# Fitting a minibinder to a greasy, charged face of an SIS domain

This site poses a problem of mixed chemistry: hydrophobic side chains sit right beside acidic and basic ones. A binder has to cover the greasy patches without stranding the neighbouring charges, which are costly to strip of water. The target is a bacterial SIS domain-containing protein, and the binder is a 70-residue minibinder with three helices. All structures and outcomes here are computed, with binding judged from predicted complexes and not from experiment.

Target sequence: MREQTQDLIDEKQLERIAQLIEGADRVYFFGTGSSGLVAREMKLRFMRLGVVCEALTDQDGFAWTTSIMDENCLVLGFSLSGTTPSILDSLLDAKEMGAKTVLFTSVPNKDSQTYTETVLVATHSQSSYIQRISAQLPMLFFIDLIYAYFLEINRESKEKIFNSYWENKKLNGYRRQKRVRKS

Starting binder: DDMSEDDLRRLVQAVADALDDLRRRFGPSSIIDRLERFVRIYAGRARRGSRFGVFELQEMLESLRRYLRQ

This is the structural model for those sequences.
Amino acid sequence: MREQTQDLIDEKQLERIAQLIEGADRVYFFGTGSSGLVAREMKLRFMRLGVVCEALTDQDGFAWTTSIMDENCLVLGFSLSGTTPSILDSLLDAKEMGAKTVLFTSVPNKDSQTYTETVLVATHSQSSYIQRISAQLPMLFFIDLIYAYFLEINRESKEKIFNSYWENKKLNGYRRQKRVRKS
Amino acid sequence: DDMSEDDLRRLVQAVADALDDLRRRFGPSSIIDRLERFVRIYAGRARRGSRFGVFELQEMLESLRRYLRQ
């Protein structure tokens, strides 16, 4: 359909990012303000599948974690505006430490070719609804798709991790019930 | 563990409905098209008894509903 709004997605790029997450020893999600919600969402989803990861949401956290990075680390930074100094500077610092770096932005900058990947997040919002939440929604869609690709990489290992988590959750529920009855 | 066939059918339908709602709000989207492909894969696995397939559907539904409430 010629009048269709174009939705530019580089699916091979998203698959590469899922592979980067699979291959890293430690994964860090950097985001401030409303992008901090994105960082925390990614941590929650990936940690359940055995990814050693953390979400950092302020400059102090960025600086501290960057200082201990190496080539086995991956950093995903979220700056929809493309002008968040703490995110952009921390990604460059992480790269200098040897880490692989991914920037999610709607506006590429002069350093966009420097990162391992720069994901261009198109903002489709025709809505003048809640601006902060609406602005983050396209980024959350990209996360859902990256997560879906990640689940297919070495799927049997992820199923084993899920089954172990499921059994531990049931056991912990049983233990809490026993503690309540003993008290 | 005790998901009935009717419960699974309702889950798959709920995910499909959420994706349709998002498409109506935001227009055509290749991300949504690709997510629908994964829904079909997950649903097939869940119908064959995979608990992980059910988890994949529930995770997607939770995420999509969060977006729809915004």

Each step makes replacements in the reference, the best design so far, and is compared with it. The first reference is the starting binder.

## Step 1. Arg45, Phe55, Glu56 and Arg66

The binder takes Arg45 to Tyr, Phe55 to Tyr, Glu56 to Ala and Arg66 to Ala, and ranks far worse. No reliable complex is predicted. In the reference, binder Arg45, Glu56 and Arg66 form salt bridges with target Glu152, Arg155 and Glu41 respectively, while Phe55 rests on target Phe162. Removing those charges together is a plausible cause, though no single replacement can be blamed.

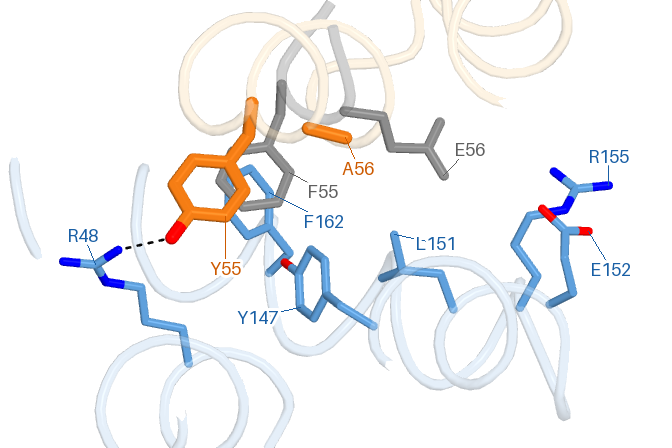
Phe55 to Tyr and Glu56 to Ala near target Glu152, Arg155 and Phe162, with old side chains gray, new ones orange and target residues blue. Only one of the repeated predictions is pictured each time, with dashes for its possible hydrogen bonds; a bond that most other predictions lack is treated as absent in the text.

## Step 2. Phe26, Ser29, Arg51 and Arg66

Phe26 to Asn, Ser29 to Ile, Arg51 to Tyr and Arg66 to Ile are together predicted to be severely damaging. The binder's placement becomes uncertain. Its Phe26 ordinarily lies against target Leu137 and its Arg51 against target Phe162, while loop residue Ser29 has no stable partner. Small, polar Asn is probably a poor substitute for the ring, but Arg66 also gives up its charge.

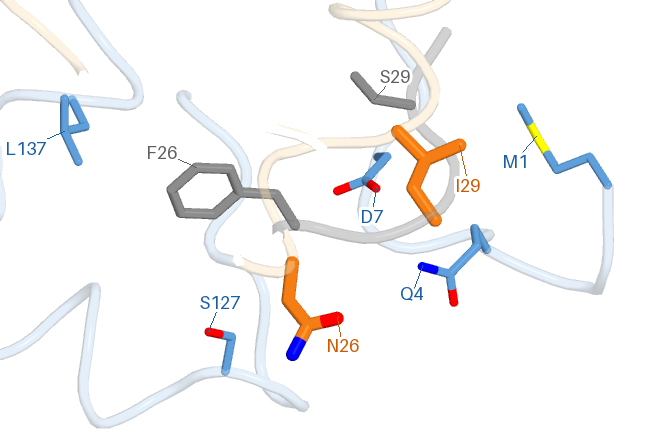
Phe26 to Asn and Ser29 to Ile, with target Gln4, Asp7 and Leu137.

## Step 3. Glu56

Glu56 to Met, in the binder's third helix, comes out far behind in the prediction. The glutamate pairs with target Arg155, despite lying near the like charge of target Glu152. Methionine instead reaches target Tyr147 and Leu151, while binder Phe52 loses touch with Arg155. The new hydrophobic contact apparently fails to repay what is lost.

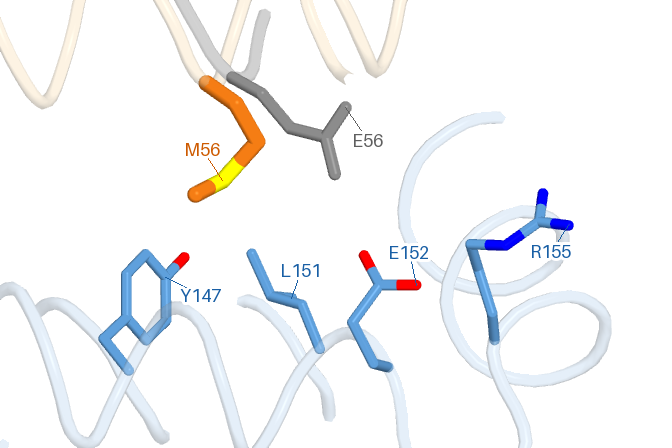
Glu56 to Met among target Tyr147, Leu151, Glu152 and Arg155.

## Step 4. Arg34, Phe38, Ser63 and Leu64

With Arg34 to Phe, Phe38 to Ile, Ser63 to Val and Leu64 to Met, the binder underperforms badly in silico. It has no dependable docked arrangement. In the reference, binder Phe38 spreads across target Leu145, Ala148, Tyr149 and Glu152, a surface that shorter, branched Ile may struggle to cover. The set also removes the groups that link binder Arg34 to target Glu11 and binder Ser63 to target Asp144.

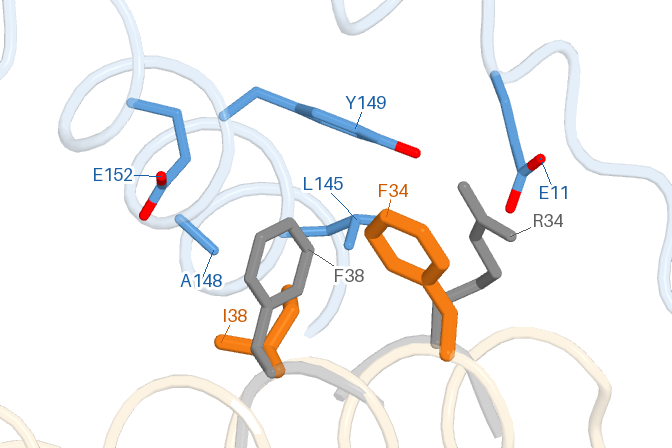
Arg34 to Phe and Phe38 to Ile, laid onto the reference pose beside target Glu11, Leu145, Ala148 and Tyr149.

## Step 5. Ser29, Arg34, Glu59 and Arg66

The combination of Ser29 to His, Arg34 to Met, Glu59 to Gln and Arg66 to His ranks worse. Binder Met34 keeps contact with target Leu145 and adds Ile9, but cannot form the salt bridge with Glu11. Binder Gln59 offers target Arg48 a hydrogen bond in place of an ion pair, and neither histidine finds a lasting partner. Weaker charge matching overall may explain the decline.

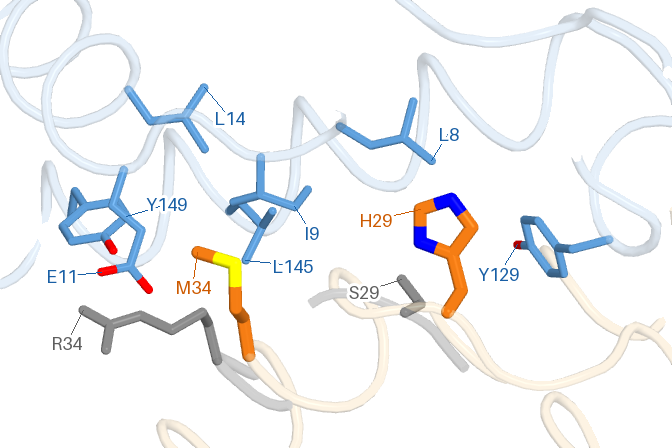
Arg34 to Met and Ser29 to His, with target Ile9, Glu11, Tyr129 and Leu145.

## Step 6. Arg34, Phe55, Glu56 and Ser63

Arg34 to Ala, Phe55 to Ala, Glu56 to Ile and Ser63 to Ala are jointly predicted to be neutral, so the reference stays. The binder's salt bridges with target Glu11 and Arg155 disappear, as does the Ser63 hydrogen bond to target Asp144. In exchange, its Ile56 sits on target Leu151 and Phe162, and its Ile32 and Leu35 reach target Phe141. The added packing may offset the losses, which shows that these polar links are dispensable in at least one setting.

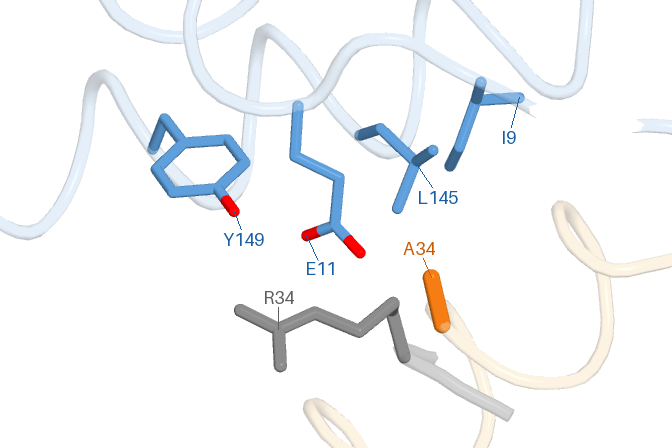
Arg34 to Ala near target Ile9, Glu11, Leu145 and Tyr149.

## Step 7. Glu56

The lone replacement of binder Glu56 to Asp is predicted to be strongly deleterious. No trustworthy complex emerges, although the charge is unchanged. Aspartate is shorter by a methylene, so it may miss target Arg155 while still being repelled by target Glu152. It is also less comfortable in a helix.

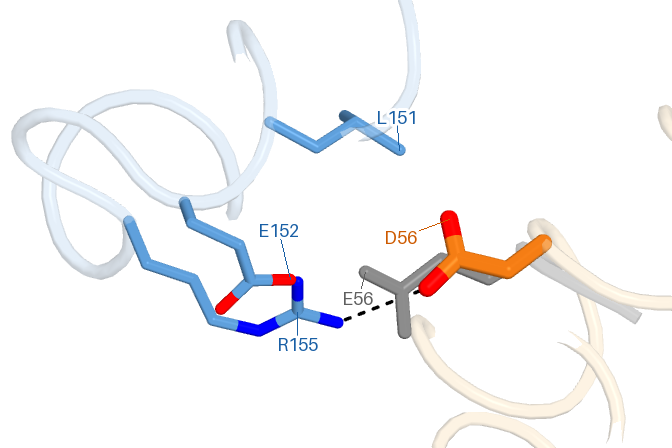
Glu56 to Asp beside target Leu151, Glu152 and Arg155.

## Step 8. Tyr42

Tyr42 to Trp, in the binder's second helix, is predicted to be tolerated, with no real gain, and is not kept. The tyrosine only grazes target Ala148, Leu151 and Glu152. The larger indole settles onto the first two and hydrogen-bonds to the third. The contacts do not explain why this brings no improvement.

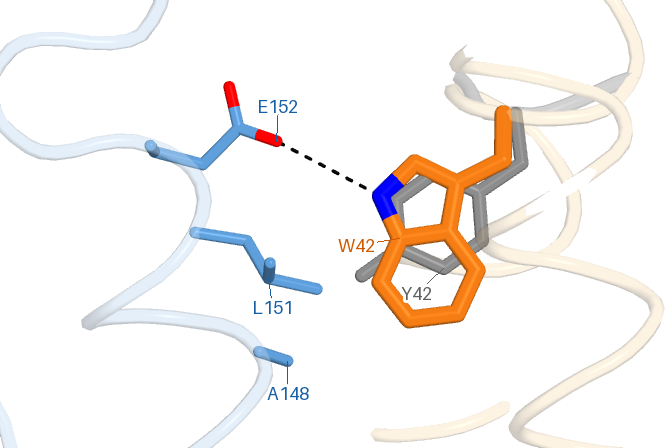
Tyr42 to Trp with target Ala148, Leu151 and Glu152.

## Step 9. Ser29, Leu35, Ser50 and Gly53

A binder carrying Ser29 to Tyr, Leu35 to Trp, Ser50 to Trp and Gly53 to Gln falls far behind in the prediction. Its position on the target is unresolved. Binder Leu35 already fits against target Asp144 and Leu145, while Ser50 and Gly53 just brush target Glu159 and Arg155. Every replacement adds bulk, so crowding is a reasonable guess.

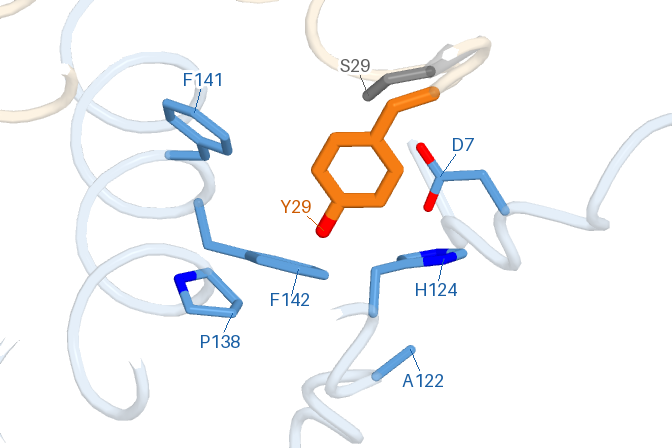
Ser29 to Tyr, laid onto the reference pose near target Asp7, His124, Pro138 and Phe141.

## Step 10. Arg25

Arg25 to Gln, in the binder's first helix, ranks about the same and is set aside. Neither side chain holds a consistent contact with the target, so this charge seems to matter little.

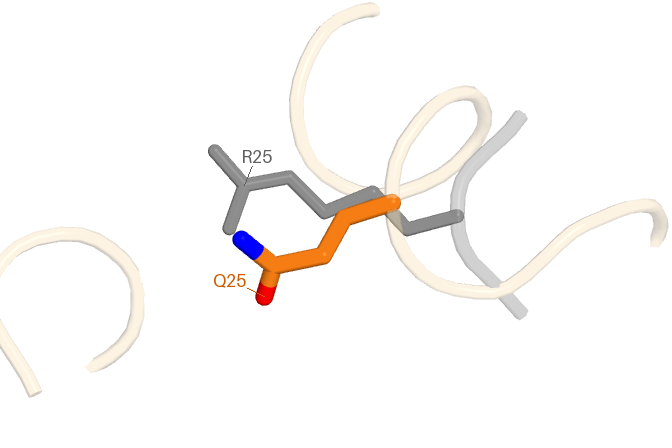
Arg25 to Gln, with no target residue near enough to be drawn.

## Step 11. Ile32

Ile32 to Leu, early in the binder's second helix, outperforms the reference in silico and is carried forward. Isoleucine makes no persistent contact, whereas leucine lies against target Phe141. Nearby, binder Phe26 shifts from target Leu137 to Pro138. The two isomers are about equally greasy, so shape is the likely difference: leucine branches farther from the backbone and also suits a helix better.

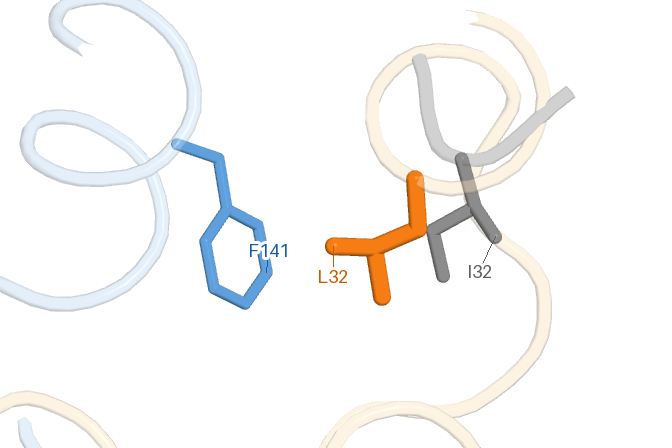
Ile32 to Leu beside target Phe141.

## Step 12. Arg25, Leu35, Glu59 and Tyr67

Arg25 to Lys, Leu35 to Tyr, Glu59 to Gln and Tyr67 to Arg leave the binder ranking far worse. Binder Tyr67 normally covers target Leu137, Leu140 and Phe141, hydrogen-bonding to Asp144 and the Leu140 backbone. Arg67 pairs with target Glu41 and Asp144, but approaches the positive target Arg45, just as binder Gln59 gives up the salt bridges to target Arg45 and Arg48. Binder Tyr35 gains hydrogen bonds and touches Phe141, while Leu32 loses that ring. Poorer charge balance and disturbed packing may both contribute.

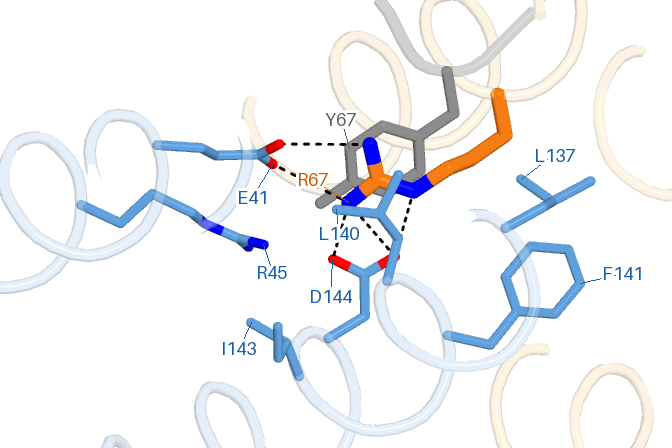
Tyr67 to Arg among target Glu41, Arg45, Leu137, Leu140, Phe141 and Asp144.

## Step 13. Asp2, Arg25, Phe26 and Gln70

Asp2 to Pro, Arg25 to Gln, Phe26 to Tyr and Gln70 to Leu come out ahead in the prediction, and all four enter the reference. Binder Tyr26 keeps target Pro138 and Phe141 and extends to His124 and Leu137. At the binder's tail, Leu70 rests on target Leu37, which glutamine only skims. Pro2 and Gln25 make no regular contact. Broader packing at positions 26 and 70 is the likeliest explanation, but neither is tested alone.

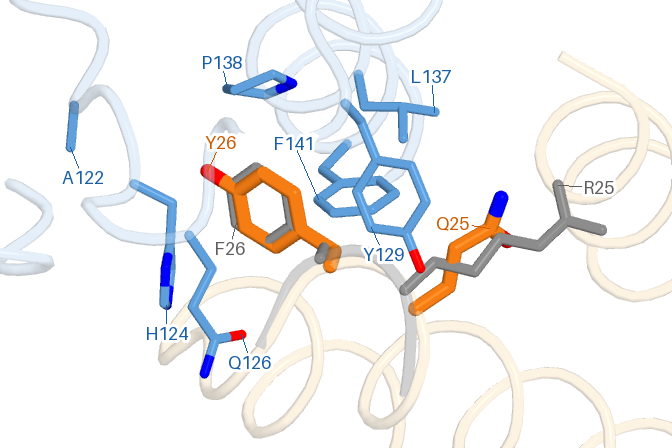
Phe26 to Tyr and Arg25 to Gln, with target His124, Leu137, Pro138 and Phe141.

## Step 14. Glu56

Binder Glu56 to His underperforms in silico. Histidine keeps contact with target Leu151 and hydrogen-bonds to target Tyr147, but the salt bridge with Arg155 goes, as does the link from binder Ser63 to target Asp144. Taken with Met and Asp, this suggests that glutamate's charge and reach both help, although the Ile combination in step 6 manages without them.

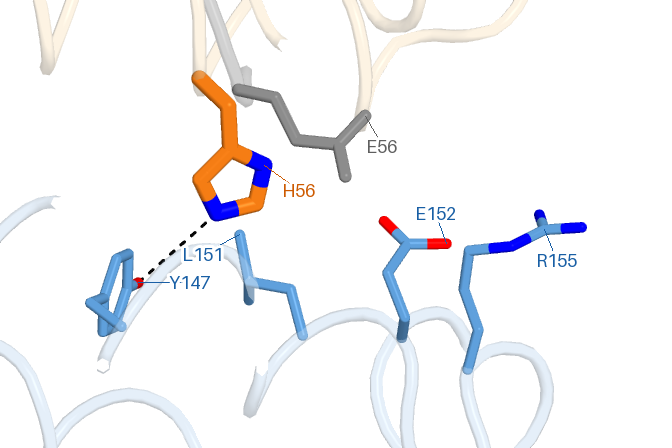
Glu56 to His with target Tyr147, Leu151, Glu152 and Arg155.

## Step 15. Arg37, Arg45, Arg51 and Arg66

Changing the binder's Arg37 to Tyr, Arg45 to Leu, Arg51 to Ile and Arg66 to Ile is predicted to be highly damaging. Binder Leu45 and Ile51 still touch target Arg155 and Trp166 respectively, while Tyr37 and Ile66 engage nothing steadily. The salt bridges with target Glu152, Glu167 and Glu41 all vanish. Those pairings appear to be worth more, collectively, than relief from the positive charges near the original arginines.

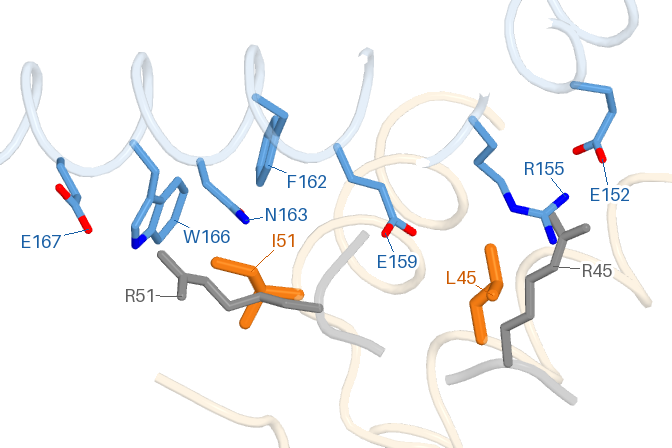
Arg51 to Ile and Arg45 to Leu, with target Glu152, Arg155, Trp166 and Glu167.

## Step 16. Leu22, Leu32, Phe55 and Tyr67

Leu22 to Phe, Leu32 to Tyr, Phe55 to Ala and Tyr67 to Phe together rank far worse. The prediction cannot place the binder with confidence. Both binder leucines bear on target Phe141, where larger rings may not fit, and Phe67 lacks the hydroxyl that hydrogen-bonds to the target. Ala55 is a less obvious suspect, since it also appears in the neutral step 6.

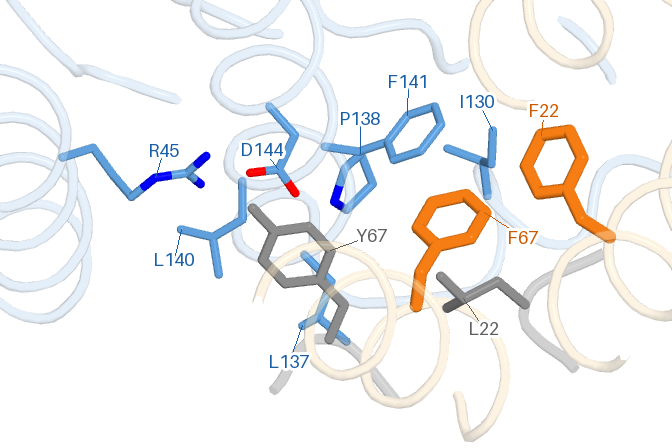
Tyr67 to Phe and Leu22 to Phe near target Leu137, Leu140, Phe141 and Asp144.

## The resulting design

The best design is the reference from step 13, carrying Asp2 to Pro, Arg25 to Gln, Phe26 to Tyr, Ile32 to Leu and Gln70 to Leu. It ranks far better than the start, with a confidently predicted interface.

Final binder: DPMSEDDLRRLVQAVADALDDLRRQYGPSSILDRLERFVRIYAGRARRGSRFGVFELQEMLESLRRYLRL

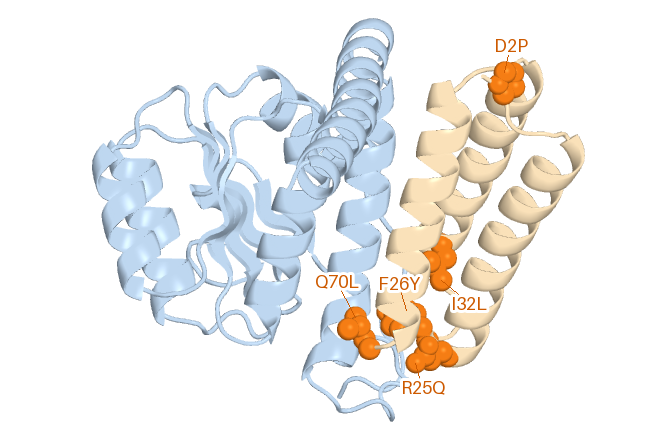
The final complex, with the target pale blue, the binder pale orange and side chains that differ from the start as orange spheres.

## What this target wants from a binder

The predictions favor close hydrophobic packing around target Phe141 and Leu145, supplied by binder Leu22, Tyr26, Ile31, Leu32, Leu35 and Phe38. Leu32 has the clearest individual support. Binder Tyr67 combines a ring for this patch with a hydroxyl for target Asp144. Toward the ends of the site, binder Phe52 lies on target Leu151 and Phe162, and Leu70 on target Leu37.

Around that core, the predictions favor long side chains of complementary charge: binder Glu56 for target Arg155, Glu59 for target Arg45 and Arg48, and arginines at binder positions 45, 51 and 66 for target Glu152, Glu167 and Glu41. Only Glu56 is tested singly, so the case for the others rests on grouped replacements. Binder positions 25 and 42 look more forgiving, as do 34, 55 and 63 in one combination.

The predictions argue against swapping Glu56 alone for Asp, Met or His, stripping several of the interface arginines at once, or forcing large rings into positions where leucine already fits.